# Side-chain replacements in a nanobody against Rad50

The starting design is a 126-residue nanobody whose three CDR loops lie against an acidic, mostly helical surface of the target, the DNA repair protein Rad50 from Arcobacteraceae (possibly one domain of it).

Target: MNAKIKQLKDILEDDALLELDETIKEVSKNIKTEDDKEELQYLKDLKKYFEEVLVAISKDELEVEQAEDILAVLNEMQLEDDI

Starting design: EVQLVESGGGLVQPGGSLRLSCAASGRISRVQLMAWYRQAPGKGRELVAGITRADHTFYADSVKGRFTISRDNAKNTLYLQMNSLRPEDTAVYYCAAIKIPGVNYSDTGDEDFDYWGQGTLVTVSS

Computed backbone of the complex, before any changes:
């Protein structure tokens, strides 16, 4: 398995999906506005996308360039969450 | 959420050059792919060039070697350098962005893009 694809798989399974599930639960309990509903839908769509990425990895169908792009997005999202 | 504003269009003679800019603002950290599309009168929108978060670039065959996509992450600005312009390059040029692309980038069509600018007109004429 390519090192970037393994890094992405580990991050998705060990960190990103778990954090995303927790965030979905938090947002679901505090829906007050249409913006909150849109945020929840984005988070659910993102979870589905990450699950599809893991399926593609399991079939050896994810290209390294796509893994690099997803890792770049995940890294920036983590920086914003830390701030 | 994401706002895109194009600039730099205008009238140019065949063989000339223009550089288009697209200023991005809002929640841009979620954007995985940005692209330039164009639409000539009476035609559908067509892809011109795209750039991924990791700076992988791709181009339509009709512009390859003449156009260059780039971006400045510090300014959150996407550029399209257009050289050796031809009358068939006349179109409204749109900046577009997508947050959640398909697992296969090559199958991404214009219907998959979430955010669009209002466009900037490029006219190539004598």
């Amino acid at each position: 398995m390519n090192a970037k694809i393994k890094q992405l798989k580990d991050i998705l399974e060990d960190d990103a999906l778990l954090e995303l599930d927790e965030t979905i639960k938090e947002v679901s309990k505090n829906i007050k506005t249409e913006d909150d509903k849109e945020e929840l839908q984005y988070l659910k769509d993102l979870k589905k996308y990450f699950e599809e990425v893991l399926v593609a990895i399991s079939k050896d169908e994810l290209e390294v360039e796509q893994a690099e792009d997803i890792l770049a997005v995940l890294n920036e999202m983590q920086l914003e969450d830390d701030i | 959420e994401v706002q895109l504003v194009e600039s730099g269009g205008g009238l140019v003679q065949p063989g000339g050059s223009l550089r288009l800019s697209c200023a991005a603002s809002g929640r841009i950290s979620r954007v995985q792919l940005m692209a330039w599309y164009r639409q000539a009168p009476g035609k559908g929108r067509e892809l011109v060039a795209g750039i991924t978060r990791a700076d992988h670039t791709f181009y339509a065959d009709s512009v390859k070697g003449r156009f260059t996509i780039s971006r400045d992450n510090a300014k959150n600005t996407l550029y399209l350098q257009m050289n050796s312009l031809r009358p068939e390059d006349t179109a409204v040029y749109y900046c577009a962005a997508i947050k959640i692309p398909g697992v296969n980038y090559s199958d991404t069509g214009d219907e998959d893009f979430d955010y669009w600018g209002q466009g900037t007109l490029v006219t190539v004429s004598s």

Numbering runs sequentially along each chain, without an antibody scheme. CDR1 reaches target E39, Y49 and E80, CDR2 gathers around target D69, and CDR3 lies along the helix carrying target Y42 and Y49. All structures and all effects of sequence changes are computed, not measured.

## R27H

Q: Would R27H be expected to help or hurt the interaction?

A: Neither, really. Binder R27, in CDR1, forms a salt bridge with target E39, while histidine makes no lasting contact. The bridge seems dispensable, perhaps because binder R30 also pairs with E39. The replacement is not kept.

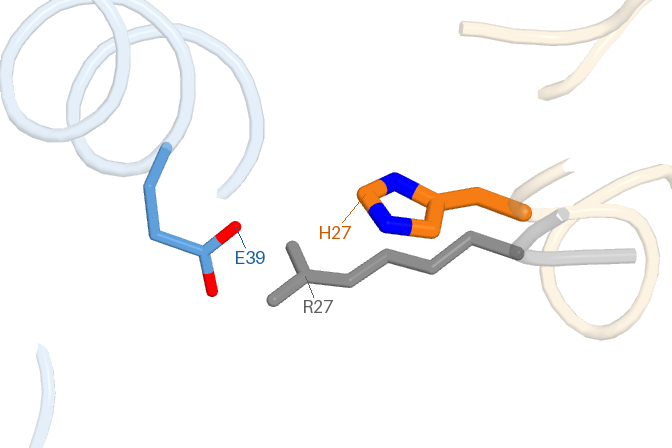
R27H beside target E39, with the old side chain gray, the new one orange and the target's residues blue. Only one of the repeated predictions is pictured each time, with dashes for its possible hydrogen bonds; the text goes by what most predictions agree on, which may be fewer bonds.

## R53V

Q: Does R53V weaken the predicted interaction?

A: No, it is essentially unaffected. In CDR2, valine gives up the salt bridge to target E76 but still rests against target A72 and V73, suggesting that the charge adds little. R53 stays.

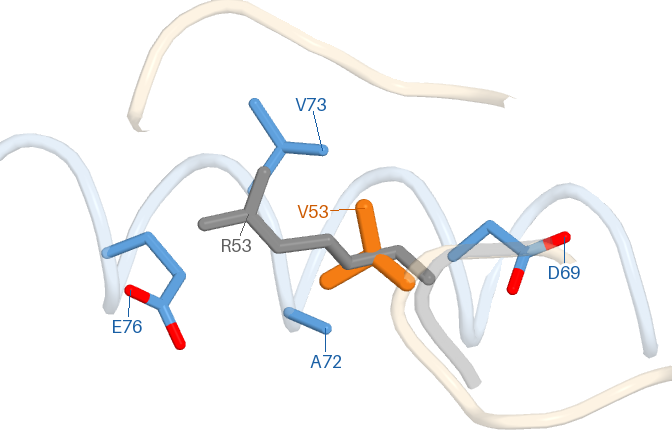
R53V with target D69, A72, V73 and E76.

## Q32K

Q: Does the Q32K mutant retain, exceed or fall short of the starting design's predicted binding?

A: It falls far short. Binder Q32, in CDR1, hydrogen-bonds to target Y49 and lies against target V73, whereas the mutant cannot be placed reliably. A charge may be poorly tolerated between these largely nonpolar side chains.

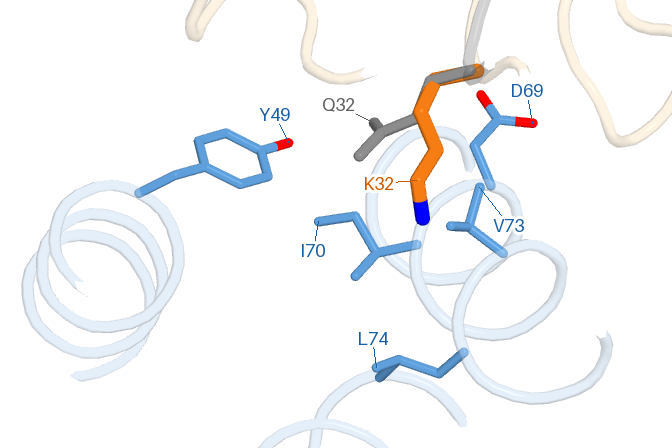
Q32K laid onto the earlier design's pose, near target Y49, D69 and V73.

## A54K

Q: Is A54K predicted to help or hurt?

A: Hurt, badly. Binder A54, in CDR2, nestles against target E68 and D69, with a backbone hydrogen bond to D69. The mutant has no dependable binding position. Despite the acidic neighbours, there is probably too little room for lysine.

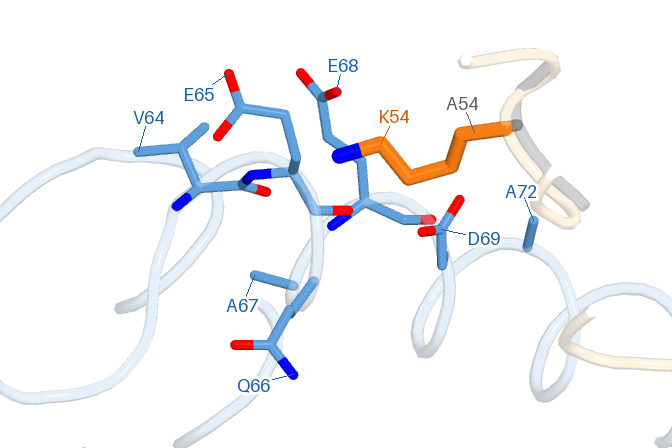
A54K laid onto the earlier design's pose, near target E65, E68 and D69.

## V103S

Q: Does V103S weaken the modelled interaction?

A: Yes, greatly. Binder V103, in CDR3, leans on target Y49 and E52 and makes a backbone hydrogen bond to target Q66. With serine, the binder's placement is uncertain. Serine offers the same backbone groups, so lost nonpolar surface is the likelier cause.

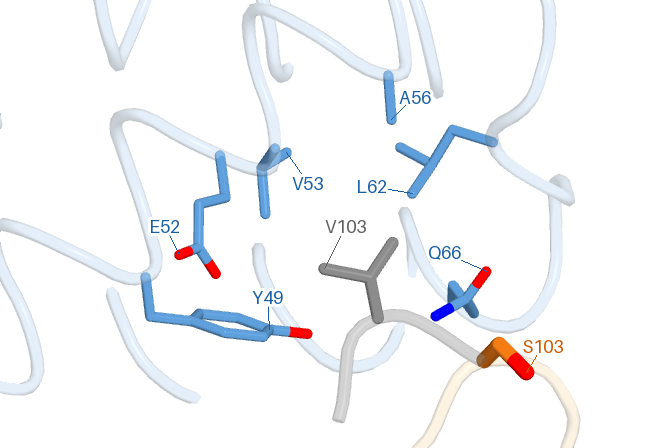
V103S with target Y49, E52, V53 and Q66.

## R30T

Q: Does the R30T mutant match, exceed or fall short of the starting design's computed binding?

A: It falls short. Binder R30, in CDR1, forms a salt bridge with target E39 and lies against target Y42. The mutant yields no trustworthy complex; threonine presumably lacks the reach and charge for that role.

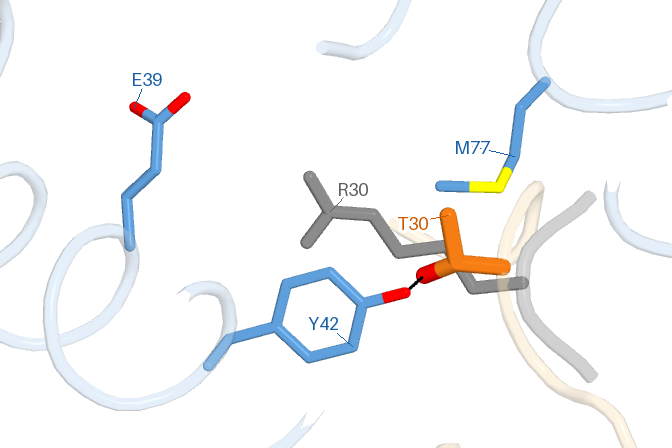
R30T with target E39, Y42 and M77.

## A54Y

Q: Would A54Y help or hurt predicted binding?

A: Hurt, by a wide margin. Alanine's close fit against target E68 and D69 gives way to an unsettled complex. Lysine and tyrosine differ chemically yet fare alike, which points to size as the problem.

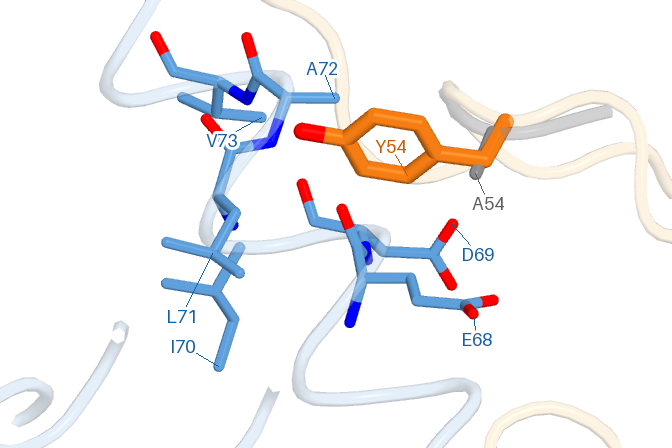
A54Y laid onto the earlier design's pose, near target E68, D69 and A72.

## R53H

Q: Is R53H expected to weaken the interaction?

A: No, it stays about the same. Histidine touches target A72, V73 and E76 without arginine's salt bridge. As with valine, covering this patch appears to be enough. The starting design remains the best design so far.

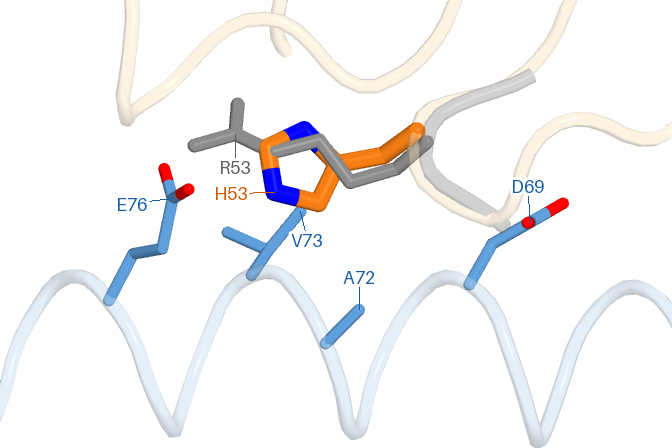
R53H with target D69, A72, V73 and E76.

## G102H

Q: Does the G102H mutant retain, exceed or fall short of the predicted binding of the best design so far?

A: It exceeds it. Glycine and histidine alike only graze target Y49 and Q66, but neighbouring binder V103 gains contact with target V53. Replacing a flexible glycine may steady CDR3 against the helix. G102H is carried forward.

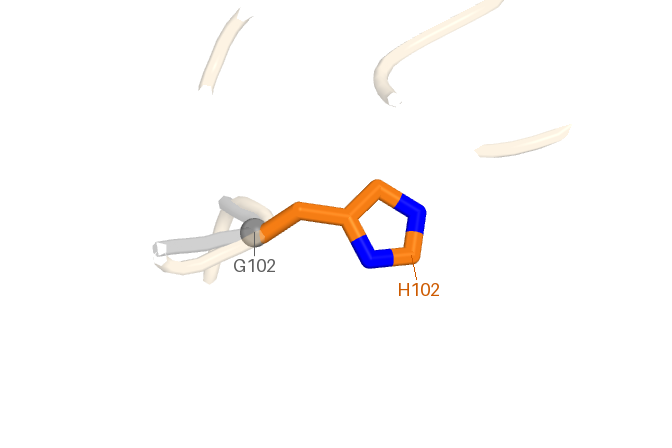
G102H, with no target residue close enough to be drawn.

## F58Y and Y105L

Q: Would F58Y and Y105L together help or hurt the modelled interaction?

A: Help. Binder position 58, in CDR2, has no persistent target contact before or after. In CDR3, Y105 touches target Q66 and hydrogen-bonds to target D69, while leucine merely brushes Q66. These contacts do not explain the gain, and neither replacement can be credited alone. Both are carried forward.

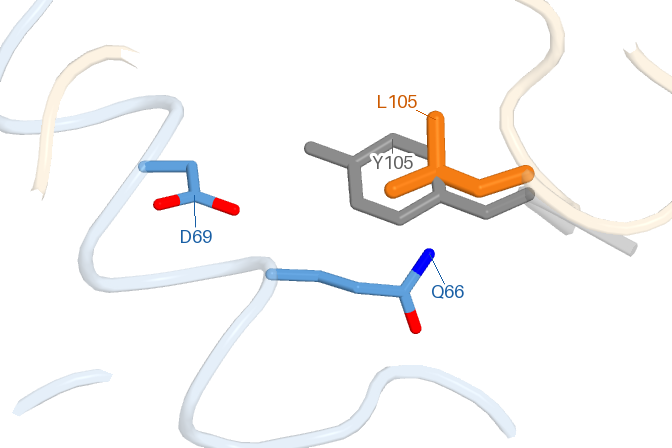
Y105L with target Q66 and D69.

## R30H and H56R

Q: Do R30H and H56R weaken the predicted interaction?

A: Yes, they do. Binder H30 still meets target Y42, but trades the salt bridge to target E39 for a hydrogen bond and loses target D82, which R30 now reaches. Binder R27 and S29 also lose D82, although R27 gains a hydrogen bond to the backbone of target D35. In CDR2, R56 forms a salt bridge with target D69 in place of histidine's hydrogen bonds to target E68 and D69. Either replacement could be responsible.

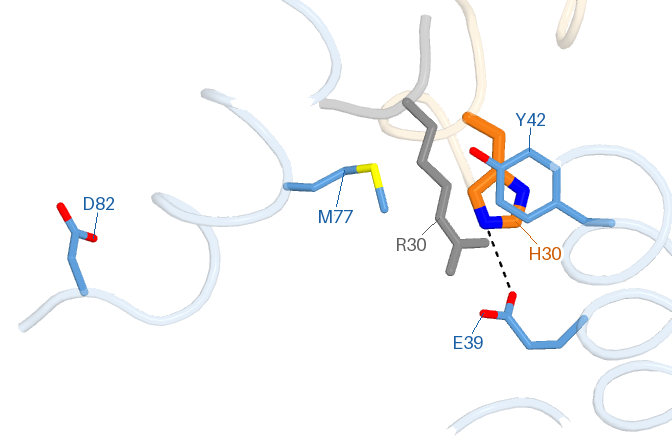
R30H with target E39, Y42, M77 and D82.

## H56Y

Q: Is the H56Y mutant expected to match, exceed or fall short of the best design so far?

A: It falls far short. Binder H56 sits against target E65 and E68 and hydrogen-bonds to target E68 and D69. No reliable arrangement emerges with tyrosine, whose larger ring probably cannot reproduce those bonds in the same space.

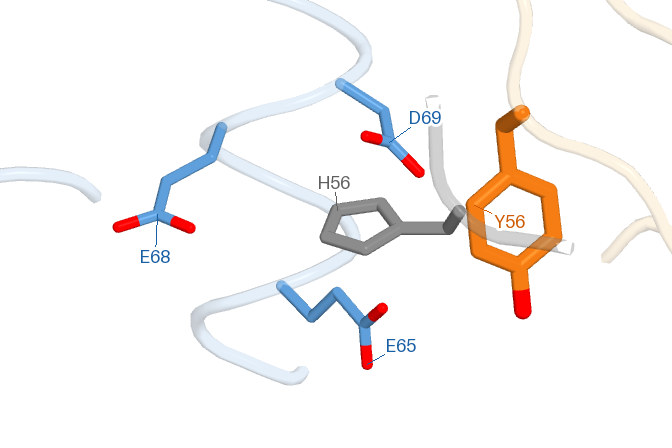
H56Y with target E65, E68 and D69.

## S29G and Q32R

Q: Do S29G and Q32R weaken the computed interaction?

A: Yes, severely. Binder S29 touches target E76 and E80 and hydrogen-bonds to target D82, whereas glycine only skims E80. Binder R32 keeps target V73 but loses target Y49, and binder R27 and R30 let go of D82. The result echoes Q32K, though S29G may share the blame.

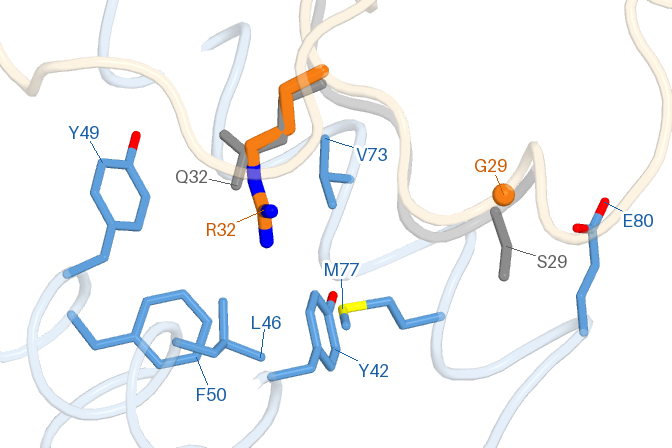
Q32R and S29G with target Y49, V73, M77 and E80.

## I98L

Q: Would I98L be expected to help or hurt?

A: Help. Neither side chain at this CDR3 position holds a contact with the target. Elsewhere, binder R30 loses its hydrogen bond to the backbone of target D82, binder Q32 sits less closely on target Y49, and binder E1 nears the like-charged target E38. None of this explains the gain, which might arise within the loop itself. I98L is carried forward.

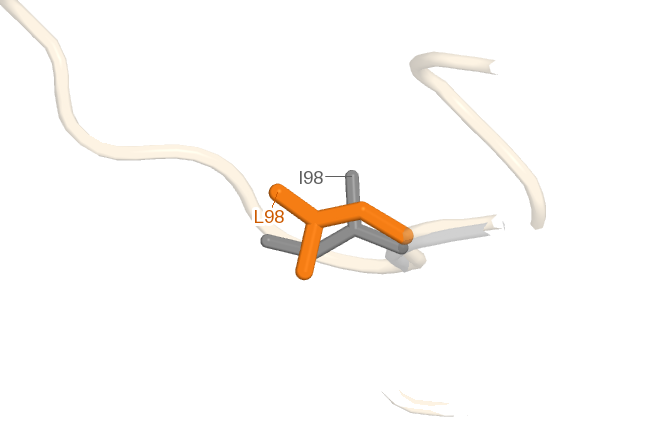
I98L, with no target residue near enough to be drawn.

## K99S

Q: Does the K99S mutant retain, exceed or fall short of the predicted binding of the best design so far?

A: It falls short. Binder K99, in CDR3, lies against target Y42, which serine hardly reaches. Binder R27 and S29 also lose target D82, with S29 turning to target E76 and E80. Lysine's long carbon chain probably provides useful cover for the aromatic ring.

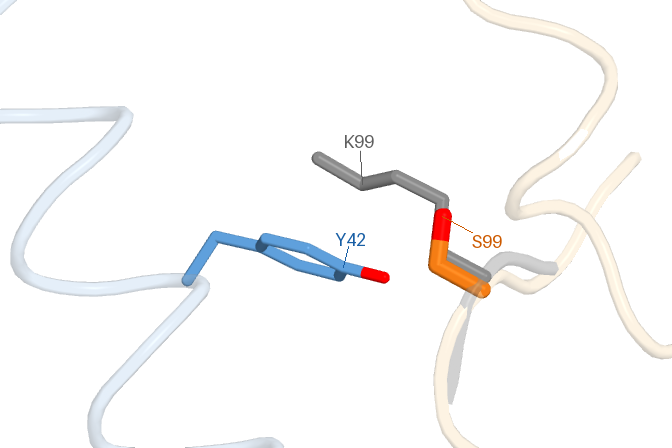
K99S with target Y42.

## N104G

Q: Does N104G weaken the modelled interaction?

A: Yes, it does. Binder N104, in CDR3, only grazes target Q66. In the mutant, binder G104 and H102 gain backbone hydrogen bonds to Q66 while V103 loses its own. Binder Q32 loses its hydrogen bond to target Y49, and binder R27 its salt bridge to target D82. Glycine may let the loop settle differently, at the expense of better contacts.

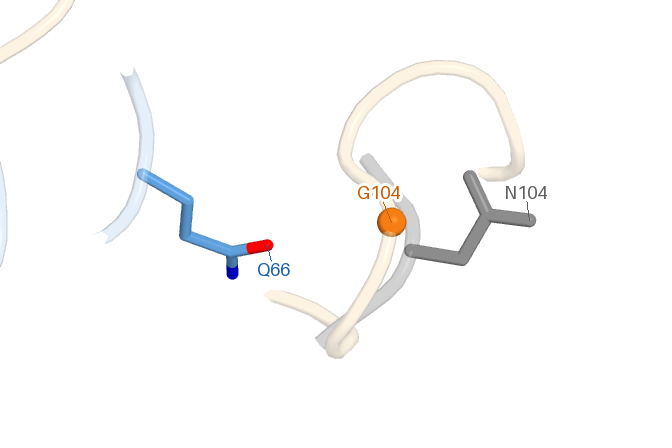
N104G with target Q66.

## R30V and P101Y

Q: Are R30V and P101Y predicted to help or hurt?

A: Hurt, heavily. Binder R30 engages target E39 and Y42, and P101, in CDR3, rests on target Y49. The mutant cannot be positioned with confidence. Given R30T, losing arginine plausibly contributes, but the effect of removing the rigid proline cannot be separated out.

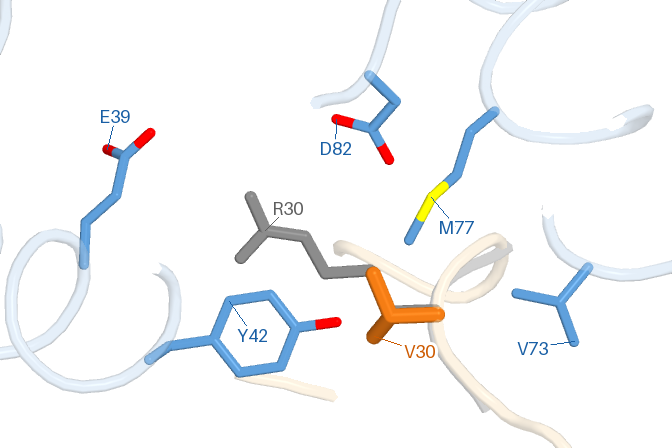
R30V with target E39, Y42, V73, M77 and D82.

## T52Y and I100M

Q: With T52Y and I100M, does predicted binding match, exceed or fall short of that of the best design so far?

A: It falls far short. Binder T52, in CDR2, hydrogen-bonds to target D69, while I100, in CDR3, fits among target Y42, D45, L46 and Y49. The mutant's placement is unresolved. Tyrosine may crowd D69, methionine may fit the helix less well, or both.

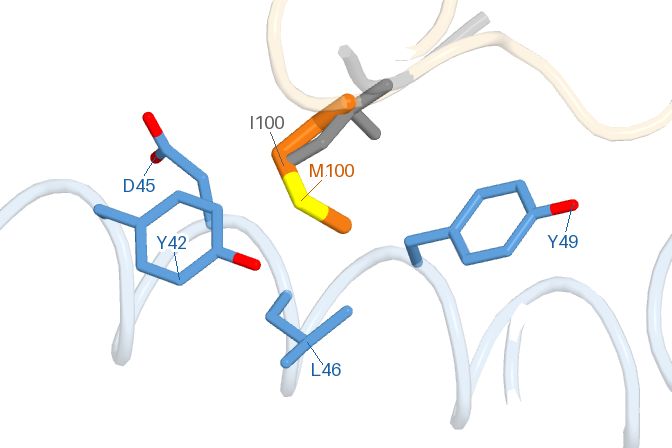
I100M with target Y42, D45, L46 and Y49.

## The final design

The best design overall carries F58Y, I98L, G102H and Y105L. Its predicted binding is far better than the starting design's, and its interface is modelled with confidence.

Final design: EVQLVESGGGLVQPGGSLRLSCAASGRISRVQLMAWYRQAPGKGRELVAGITRADHTYYADSVKGRFTISRDNAKNTLYLQMNSLRPEDTAVYYCAALKIPHVNLSDTGDEDFDYWGQGTLVTVSS

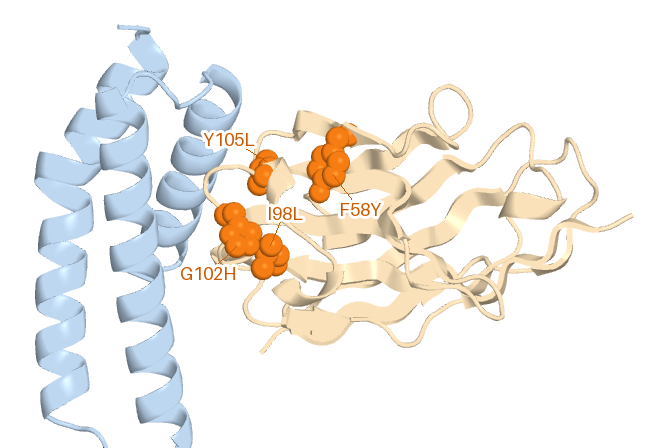
The whole final complex, with the target pale blue, the binder pale orange and the side chains that differ from the start as orange spheres.

## What this target wants from a binder

Along the target helix from Y42 to V53, the predictions favor nonpolar cover, supplied by binder V103, the long chain of K99, and I100 and P101, though the last two are changed only in paired replacements. In CDR1, they favor arginine at 30, reaching target E39 and Y42, and neutral glutamine at 32, bonded to target Y49. Around target E68 and D69, they favor a compact CDR2, with a small residue at 54, histidine at 56 and probably threonine at 52.

Binder positions 27 and 53 tolerate the replacements tried, even at the cost of a salt bridge. The predicted gains come from positions with little or no target contact in the final design, mostly in CDR3, perhaps through loop shape.

The predictions argue against bulk at binder position 54, tyrosine at 56, serine at 99 or 103, glycine at 104, a short side chain at 30 and positive charge at 32. Even on this acidic target, an added positive charge appears to be no substitute for fit.